The target is a phage gp6-like head-tail connector protein from Paenibacillus: MLATVSQLKRMLYIPETDNSQDVDLILALSAATTAIEGHCNRTFGKGDYTERRSGTDSKYLALRHFPIDAITDITGPHGPILDYSALDDGILFRPEGWPRGEYAISATYTGGYVLPSDTQGAEPSTLPKTLEMACLMLAKMIHTGQWGKVSERIDGEYSVTYAKAERDTDLPPPIQALCDRHVWRLG

The starting design is a minibinder of 94 residues: SPRVVSRLTYRHRDKTLIIDRLADDDPDYALLRIILLRNLGDGEAEVIFVFGDFRVPREEAVELILELLDILSDKDGLDYAELAAQYRAWAAAQ

Predicted starting complex, target first:
Amino acid sequence: MLATVSQLKRMLYIPETDNSQDVDLILALSAATTAIEGHCNRTFGKGDYTERRSGTDSKYLALRHFPIDAITDITGPHGPILDYSALDDGILFRPEGWPRGEYAISATYTGGYVLPSDTQGAEPSTLPKTLEMACLMLAKMIHTGQWGKVSERIDGEYSVTYAKAERDTDLPPPIQALCDRHVWRLG
Amino acid sequence: SPRVVSRLTYRHRDKTLIIDRLADDDPDYALLRIILLRNLGDGEAEVIFVFGDFRVPREEAVELILELLDILSDKDGLDYAELAAQYRAWAAAQ
Repeated sequence: MLATVSQLKRMLYIPETDNSQDVDLILALSAATTAIEGHCNRTFGKGDYTERRSGTDSKYLALRHFPIDAITDITGPHGPILDYSALDDGILFRPEGWPRGEYAISATYTGGYVLPSDTQGAEPSTLPKTLEMACLMLAKMIHTGQWGKVSERIDGEYSVTYAKAERDTDLPPPIQALCDRHVWRLG
Repeated sequence: SPRVVSRLTYRHRDKTLIIDRLADDDPDYALLRIILLRNLGDGEAEVIFVFGDFRVPREEAVELILELLDILSDKDGLDYAELAAQYRAWAAAQ
């Protein structure tokens, strides 16, 4: 999950020793994580990934689950491809271009972020703080029944009109803004 | 919503960005809200962005807010260098 139960309790003013809502908090965090990863068209957790990509003779291939930690194998129609270099944001550059063909390229690699954990002695999270906060805020909205509200609770000083989400499954616009830099975009 | 304790107001062209620090009982936390407005004229404004209220450990607040201000500056044509300098000064005075 992109945030922890302890973090959500602090957001909700729930004492850390109060475990009475833990099942509901975990469900809210899981739902928020699924919604954010769905919006970004990727997963964020560090792990081993295998994907198939279509080649277009472009010099650039965008792998889904960036950042890339290590590449195990890249295979094309005629065997292993070794003549590439890694750029930022999961982009692989090949001077000779990537082989044309529908699903012609197979990539196996380790990618993603170390996620936040409540486990004692866990590896420190590498997840961007804005994604962590997006998860916490969305989980708060889910847990409190606030998701889908369009206009509320600005000081009476300002007239407020919110942009409505275009689809029922769309993230609230503020949450989308935090996530948009992390979206995987095909080409 | 909790009472506004301190407010930063930043203006650039037709945009007004507001950062509120709201009352919180725990000094180790910051309770914050960010509002971005587009001024329409005649004293009217449109809300472009509202984020908050959100509660963050005080020591994490500056890095988080600077990243969010960078995102908003990029999307909405603000001067990030100017805005970040004002935010850092305001945050240090808290």

The site combines the target's helices, which present K129, T130, M133, M137 and the stretch from P173 to R181, with a strand running from S159 to Y162 and a patch around R10, M11 and Y13. The binder meets it with several strands and a helix. All structures here are predictions, and effects on binding are computed from their interfaces rather than measured. Each candidate is made from, and compared with, the best design so far, called the parent. Mutations are always in the binder.

Q: L68, in the binder's helix, only grazes the target's L178. What does L68M do?

A: It gives a large predicted gain and becomes the parent. M68 rests against L178, and the binder's I71 now reaches that leucine too. The longer, more flexible methionine probably fills space that branched leucine leaves open.

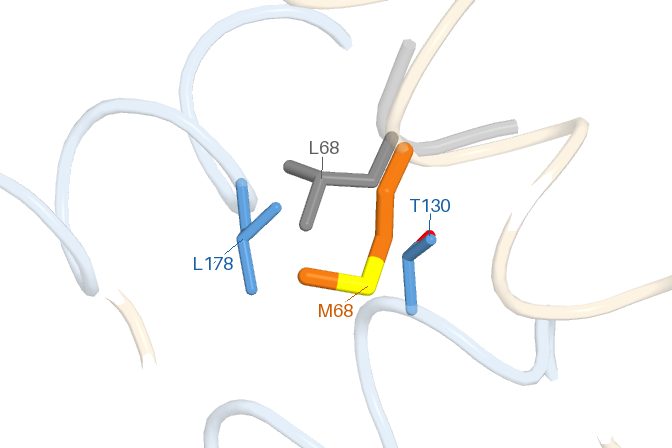
L68M beside the target's T130 and L178, with the old side chain in gray, the new one in orange and target residues in blue. In every panel, a dashed line is a polar contact in that particular model; the text follows the consensus of the predictions, so the two can differ.

Q: On the same helix, D70 forms a salt bridge and a backbone hydrogen bond with the target's R181. How does D70W fare?

A: The predicted effect is negative, so D70 stays. Tryptophan lies against R181 but makes neither polar interaction. Its bulky ring may be a poor fit for this charged spot.

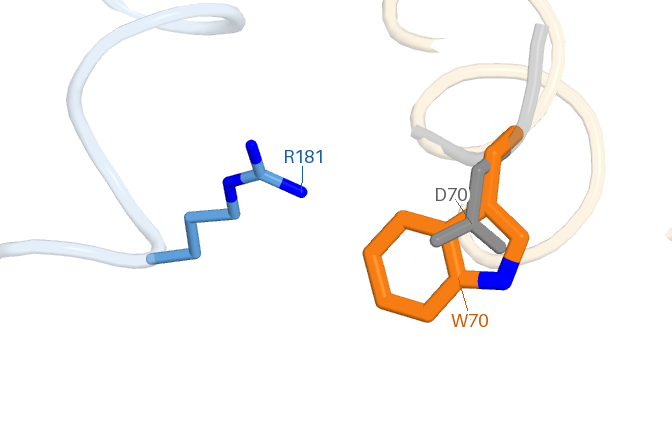
D70W next to the target's R181.

Q: What if D70, with the same links to the target's R181, is lengthened by D70E?

A: The score is essentially unchanged, and the parent is kept. Glutamate retains the charge yet hardly meets R181, which suggests that this salt bridge is dispensable.

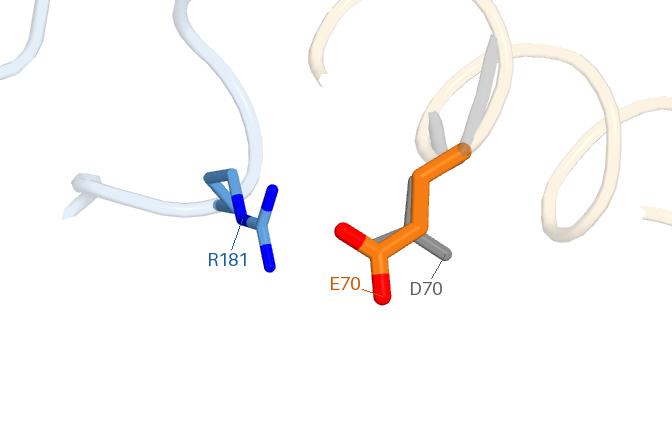
D70E with the target's R181.

Q: On the binder's strands, F51 contacts the target's M133, M137, P174 and L178, while F54 contacts its M11, M133 and M137. What follows from F51L/F54R?

A: A large predicted loss follows. The candidate cannot be placed reliably on the target, so its contacts are unknown. Shrinking one aromatic side chain and replacing the other with a charge probably disrupts packing on this methionine-rich surface, though their effects cannot be separated.

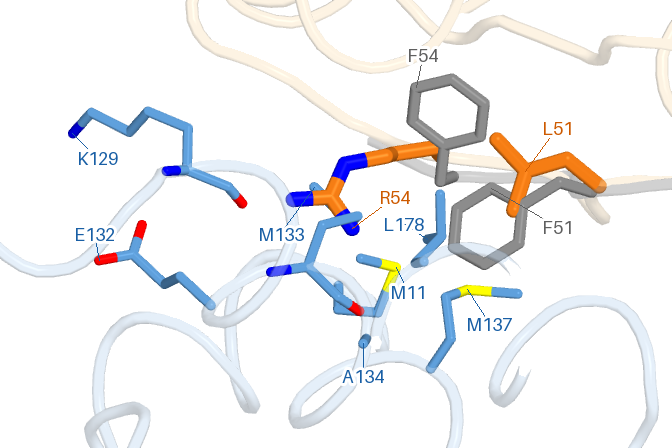
F51L/F54R laid onto the parent's pose, among target residues including M11, M133, M137 and L178.

Q: R11, on the binder's first strand, has no lasting target contact, and V50, on its fourth, sits against the target's I154 and V160. What about R11G/V50E?

A: This candidate is superior by the score, and both mutations carry forward. G11 makes no lasting contact either, and E50 lies against the target's V150. The binder's R33 lets go of the target's I154 and D155, but backbone hydrogen bonds now join binder G43 and A45 to the target's strand at S159 and T161. That strand pairing may explain the gain, although neither mutation can be credited alone.

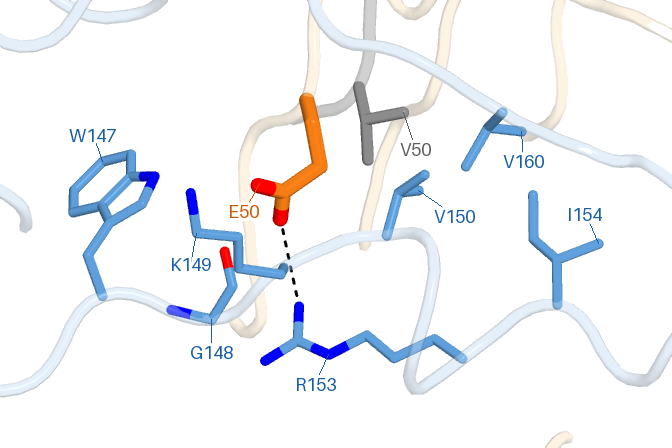
V50E amid target residues including V150, R153, I154 and V160.

Q: The binder's loop residue G43 bonds through its backbone to the target's S159, and its helical I71 nestles among the target's T130, L178 and R181. How does G43Y/I71Q compare?

A: It is expected to be a much weaker binder. Y43 keeps the backbone bond, whereas Q71 only brushes the target's A177 and R181. A polar amide in place of hydrophobic packing is a plausible cause, but losing glycine's flexibility could also matter.

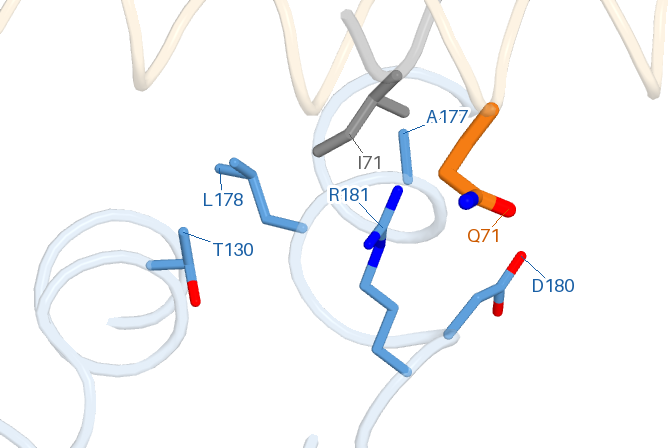
I71Q near the target's T130, A177, L178, D180 and R181.

Q: Binder E50 touches the target's V150, and binder I71 its T130, L178 and R181. What happens when E50D/I71V shortens both?

A: The pair is predicted to be harmful. D50 makes only glancing contacts, and V71 meets the target's A177 and R181 but not T130 or L178. The binder's F51 and V56 also lose the target's M133. Since both mutations preserve chemical character, reduced reach at one or both positions is the likely problem.

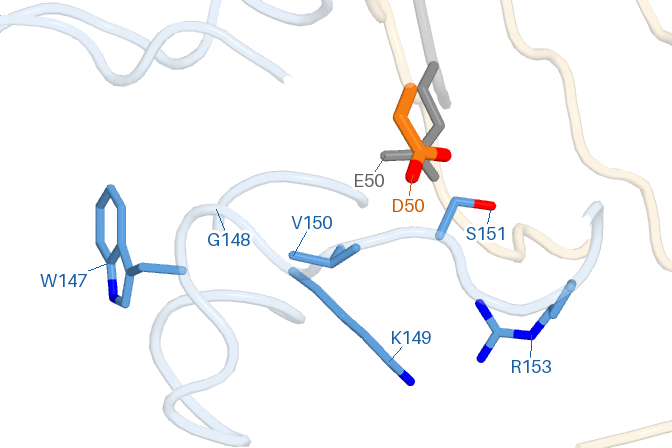
E50D beside target residues including K149, V150 and R153.

Q: Neither L72 nor D76 in the binder's helix makes consistent contact with the target. What comes of L72F/D76W?

A: The predicted effect is positive, making this the new parent. F72 settles against the target's P174, A177 and L178, and W76 against its P173 and A177. The binder's K75 also gains a hydrogen bond to the target's Q176. Together, the rings appear to extend hydrophobic coverage along this target helix, where prolines and alanine offer nonpolar surface.

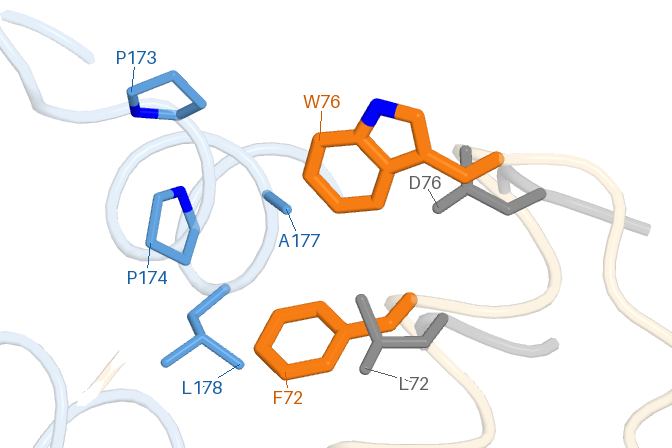
L72F/D76W with the target's P173, P174, A177 and L178.

Q: The binder's helical D74 just skims the target's R181. How does D74E turn out?

A: It is level with the parent and is not retained. The longer acid forms a salt bridge with R181, but competition from water may leave such a pair worth little.

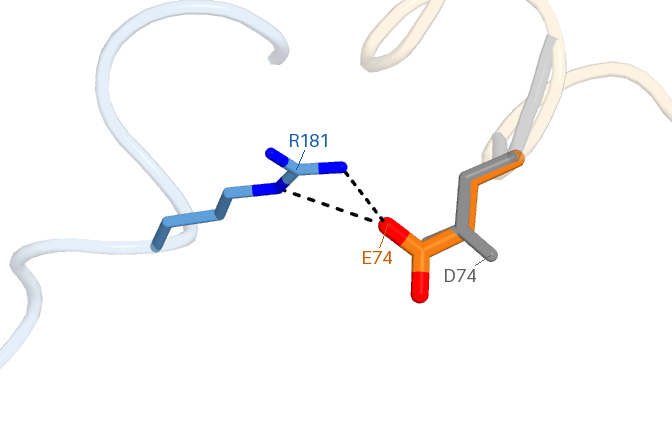
D74E alongside the target's R181.

Q: Binder I71 now contacts the target's T130, A177, L178 and R181. What is the effect of I71M?

A: It is predicted to be harmless but brings no advantage, so I71 remains. Methionine still reaches T130, L178 and R181, suggesting that another sufficiently long hydrophobic side chain can do the job.

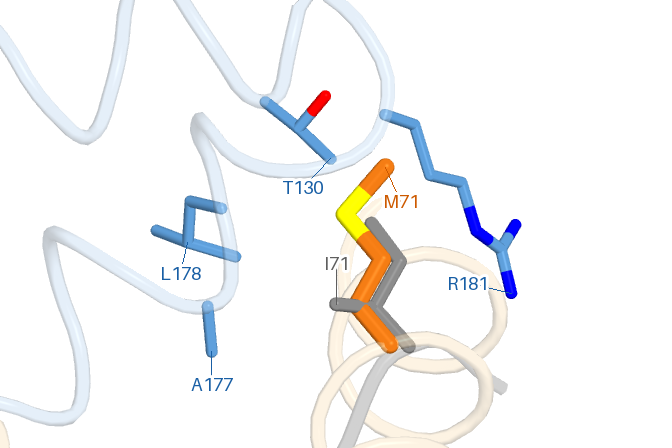
I71M among the target's T130, A177, L178 and R181.

Q: R55, on the binder's fifth strand, hydrogen-bonds to the target's Y13 and R10 backbone and leans on its M11 and Y13. Binder D70 pairs with the target's R181. Where does R55N/D70H land?

A: It scores about the same, and the parent stands. N55 preserves the R10 bond and M11 contact while giving up Y13. H70 has no steady partner, but the binder's E67 takes up a salt bridge with R181, which may compensate.

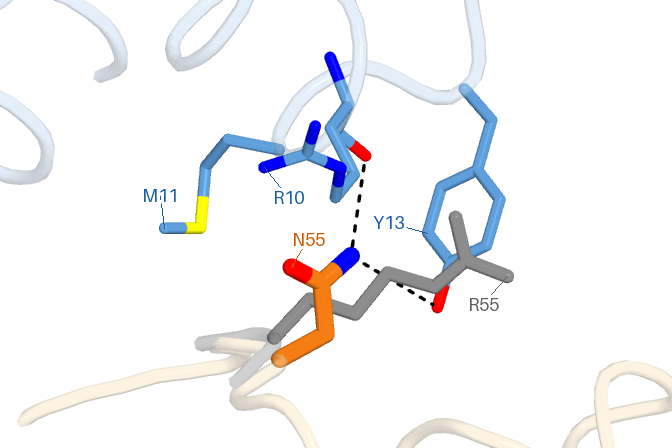
R55N beside the target's R10, M11 and Y13.

Q: The binder's A45 pairs backbones with the target's S159 and T161. Its V47 does so with the target's T161 and A163, also touching V160 and Y162. What does A45T/V47L change?

A: There is no clear predicted gain or loss, and neither is kept. T45 adds a hydrogen bond to the S159 backbone, while L47 holds only T161 and Y162. Most of the strand pairing survives, probably because it relies on backbone atoms.

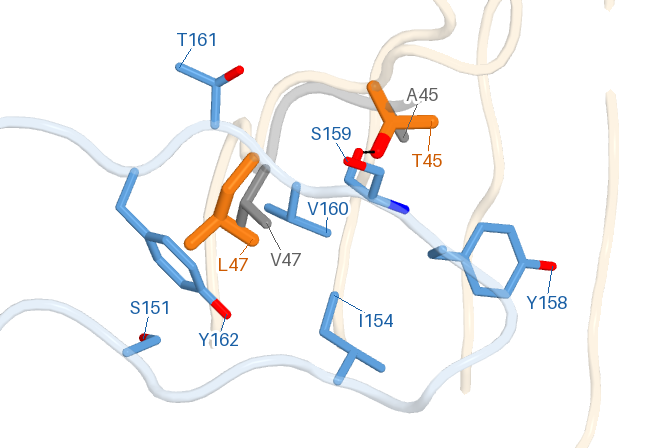
A45T/V47L along target residues including S159, V160, T161 and Y162.

Q: K75, in the binder's helix, hydrogen-bonds to the target's Q176, touches its A177 and forms a salt bridge with its D180. How does K75S do?

A: The predicted effect is neutral, leaving the parent in place. Serine retains only faint contact with A177. Elsewhere, the binder's E50 and D53 gain salt bridges to the target's R153, so lysine's interactions may be either minor or offset.

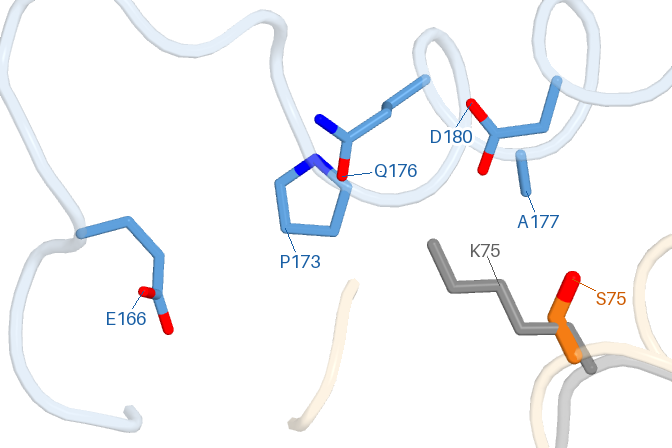
K75S near target residues including Q176, A177 and D180.

Q: H12, on the binder's first strand, has no stable partner on the target. What results from H12F?

A: The score hardly moves, and H12 stays. Phenylalanine finds no partner either, presumably because the position lies outside the interface.

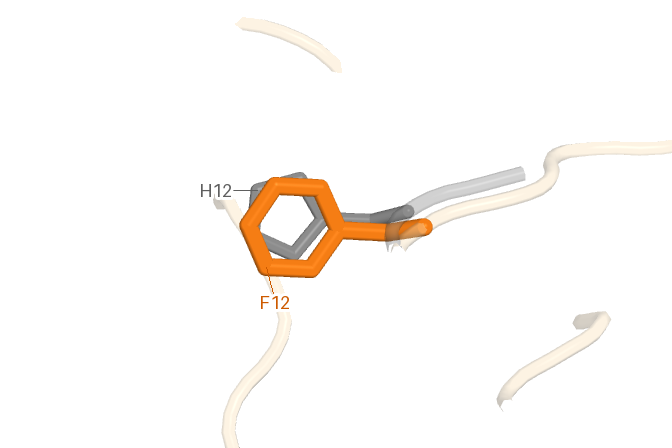
H12F, with no target residue close enough to draw.

Q: Binder A45 bonds to the backbone of the target's S159 and T161, and binder W76 covers the target's P173 and A177. What about A45S/W76Y?

A: It roughly ties with the parent, which is retained. S45 keeps the backbone bonds, but Y76 only grazes P173. New contacts from the binder's T16 and I18 to the target's Y158, and from its E44 to S159, may balance the smaller ring.

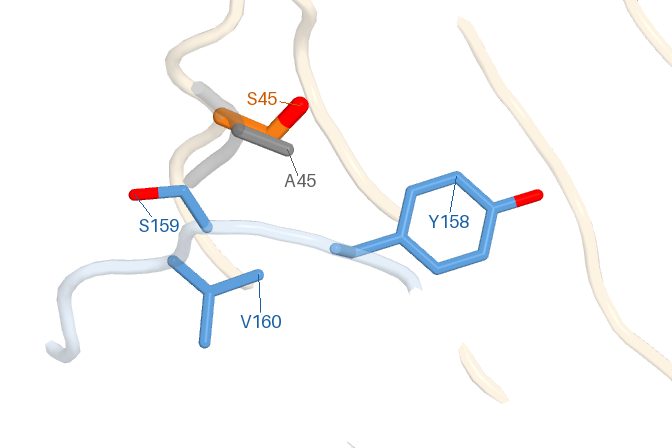
A45S beside the target's Y158, S159 and V160.

Q: In this parent, E50 lightly touches the target's V150, Y162 and P174, while F51 sits among the target's M133, M137, P174, I175 and L178. How does E50G/F51M compare?

A: Predicted binding is similar, so the parent continues. G50 makes a backbone hydrogen bond to the target's W147, and M51 contacts M137, W147 and P174. In this combination the glutamate seems unnecessary, and methionine appears to be an adequate hydrophobic substitute.

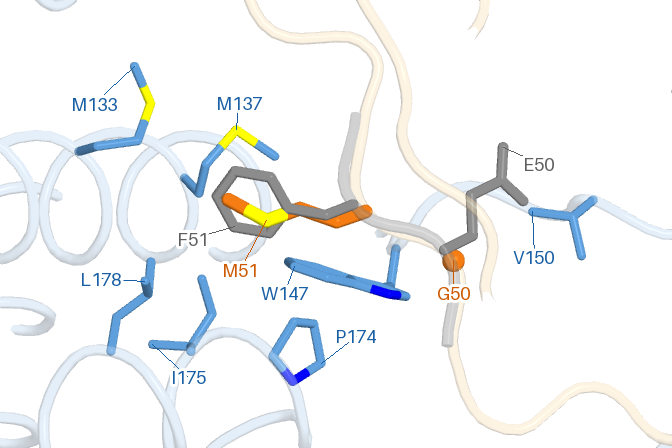
E50G/F51M among target residues including M133, M137, W147 and P174.

Q: L37, on the binder's third strand, lies against the target's I154 and Y158. What does L37V bring?

A: It is neither superior nor inferior by the score and is set aside. Valine loses Y158 and scarcely reaches I154, implying that this packing contributes little.

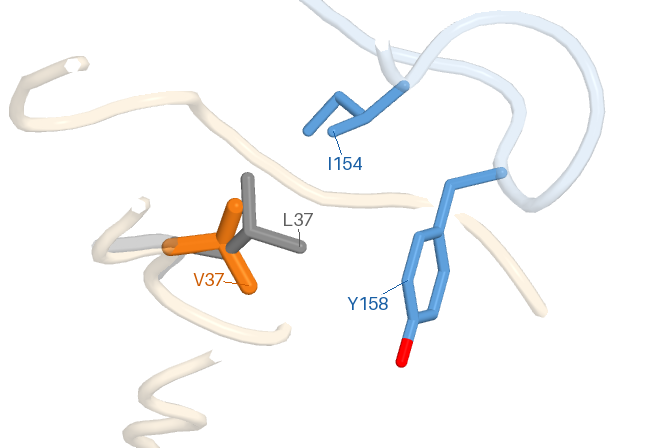
L37V with the target's I154 and Y158.

Q: Binder K75 engages the target's Q176, A177 and D180. What happens with K75Y?

A: Binding is expected to be much the same, and K75 remains. Tyrosine lies against A177 and D180 and hydrogen-bonds to the latter, while binder D70 loses its salt bridge to the target's R181. Taken with K75S, this suggests a tolerant position.

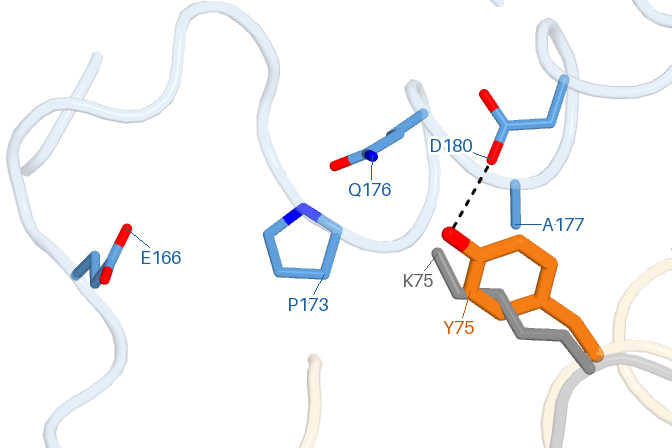
K75Y near target residues including Q176, A177 and D180.

The best design overall carries R11G/V50E/L68M/L72F/D76W and shows a large predicted gain over the start: SPRVVSRLTYGHRDKTLIIDRLADDDPDYALLRIILLRNLGDGEAEVIFEFGDFRVPREEAVELILEMLDIFSDKWGLDYAELAAQYRAWAAAQ

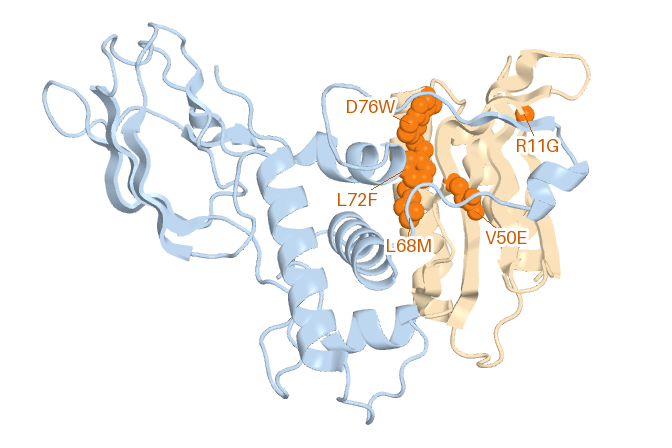
The final complex, with the target in pale blue, the binder in pale orange and side chains that differ from the start as orange spheres.

The predictions favor broad hydrophobic coverage of this target's helices. On the binder's helix, that means methionine at 68 against the target's L178, isoleucine or methionine at 71, and aromatic rings at 72 and 76, introduced together, over the target's P173 to L178. On the binder's strands, they favor F54 and a large nonpolar residue at 51 facing the target's methionines, along with backbone pairing from positions 43, 45 and 47 to the target's S159 to A163.

Individual salt bridges from binder positions 70, 74 and 75 appear to matter little. The changes to avoid, as modelled, are tryptophan at 70 and the combinations that shorten 50 and 71, make 71 polar while enlarging 43, or trade the rings at 51 and 54 for leucine and arginine.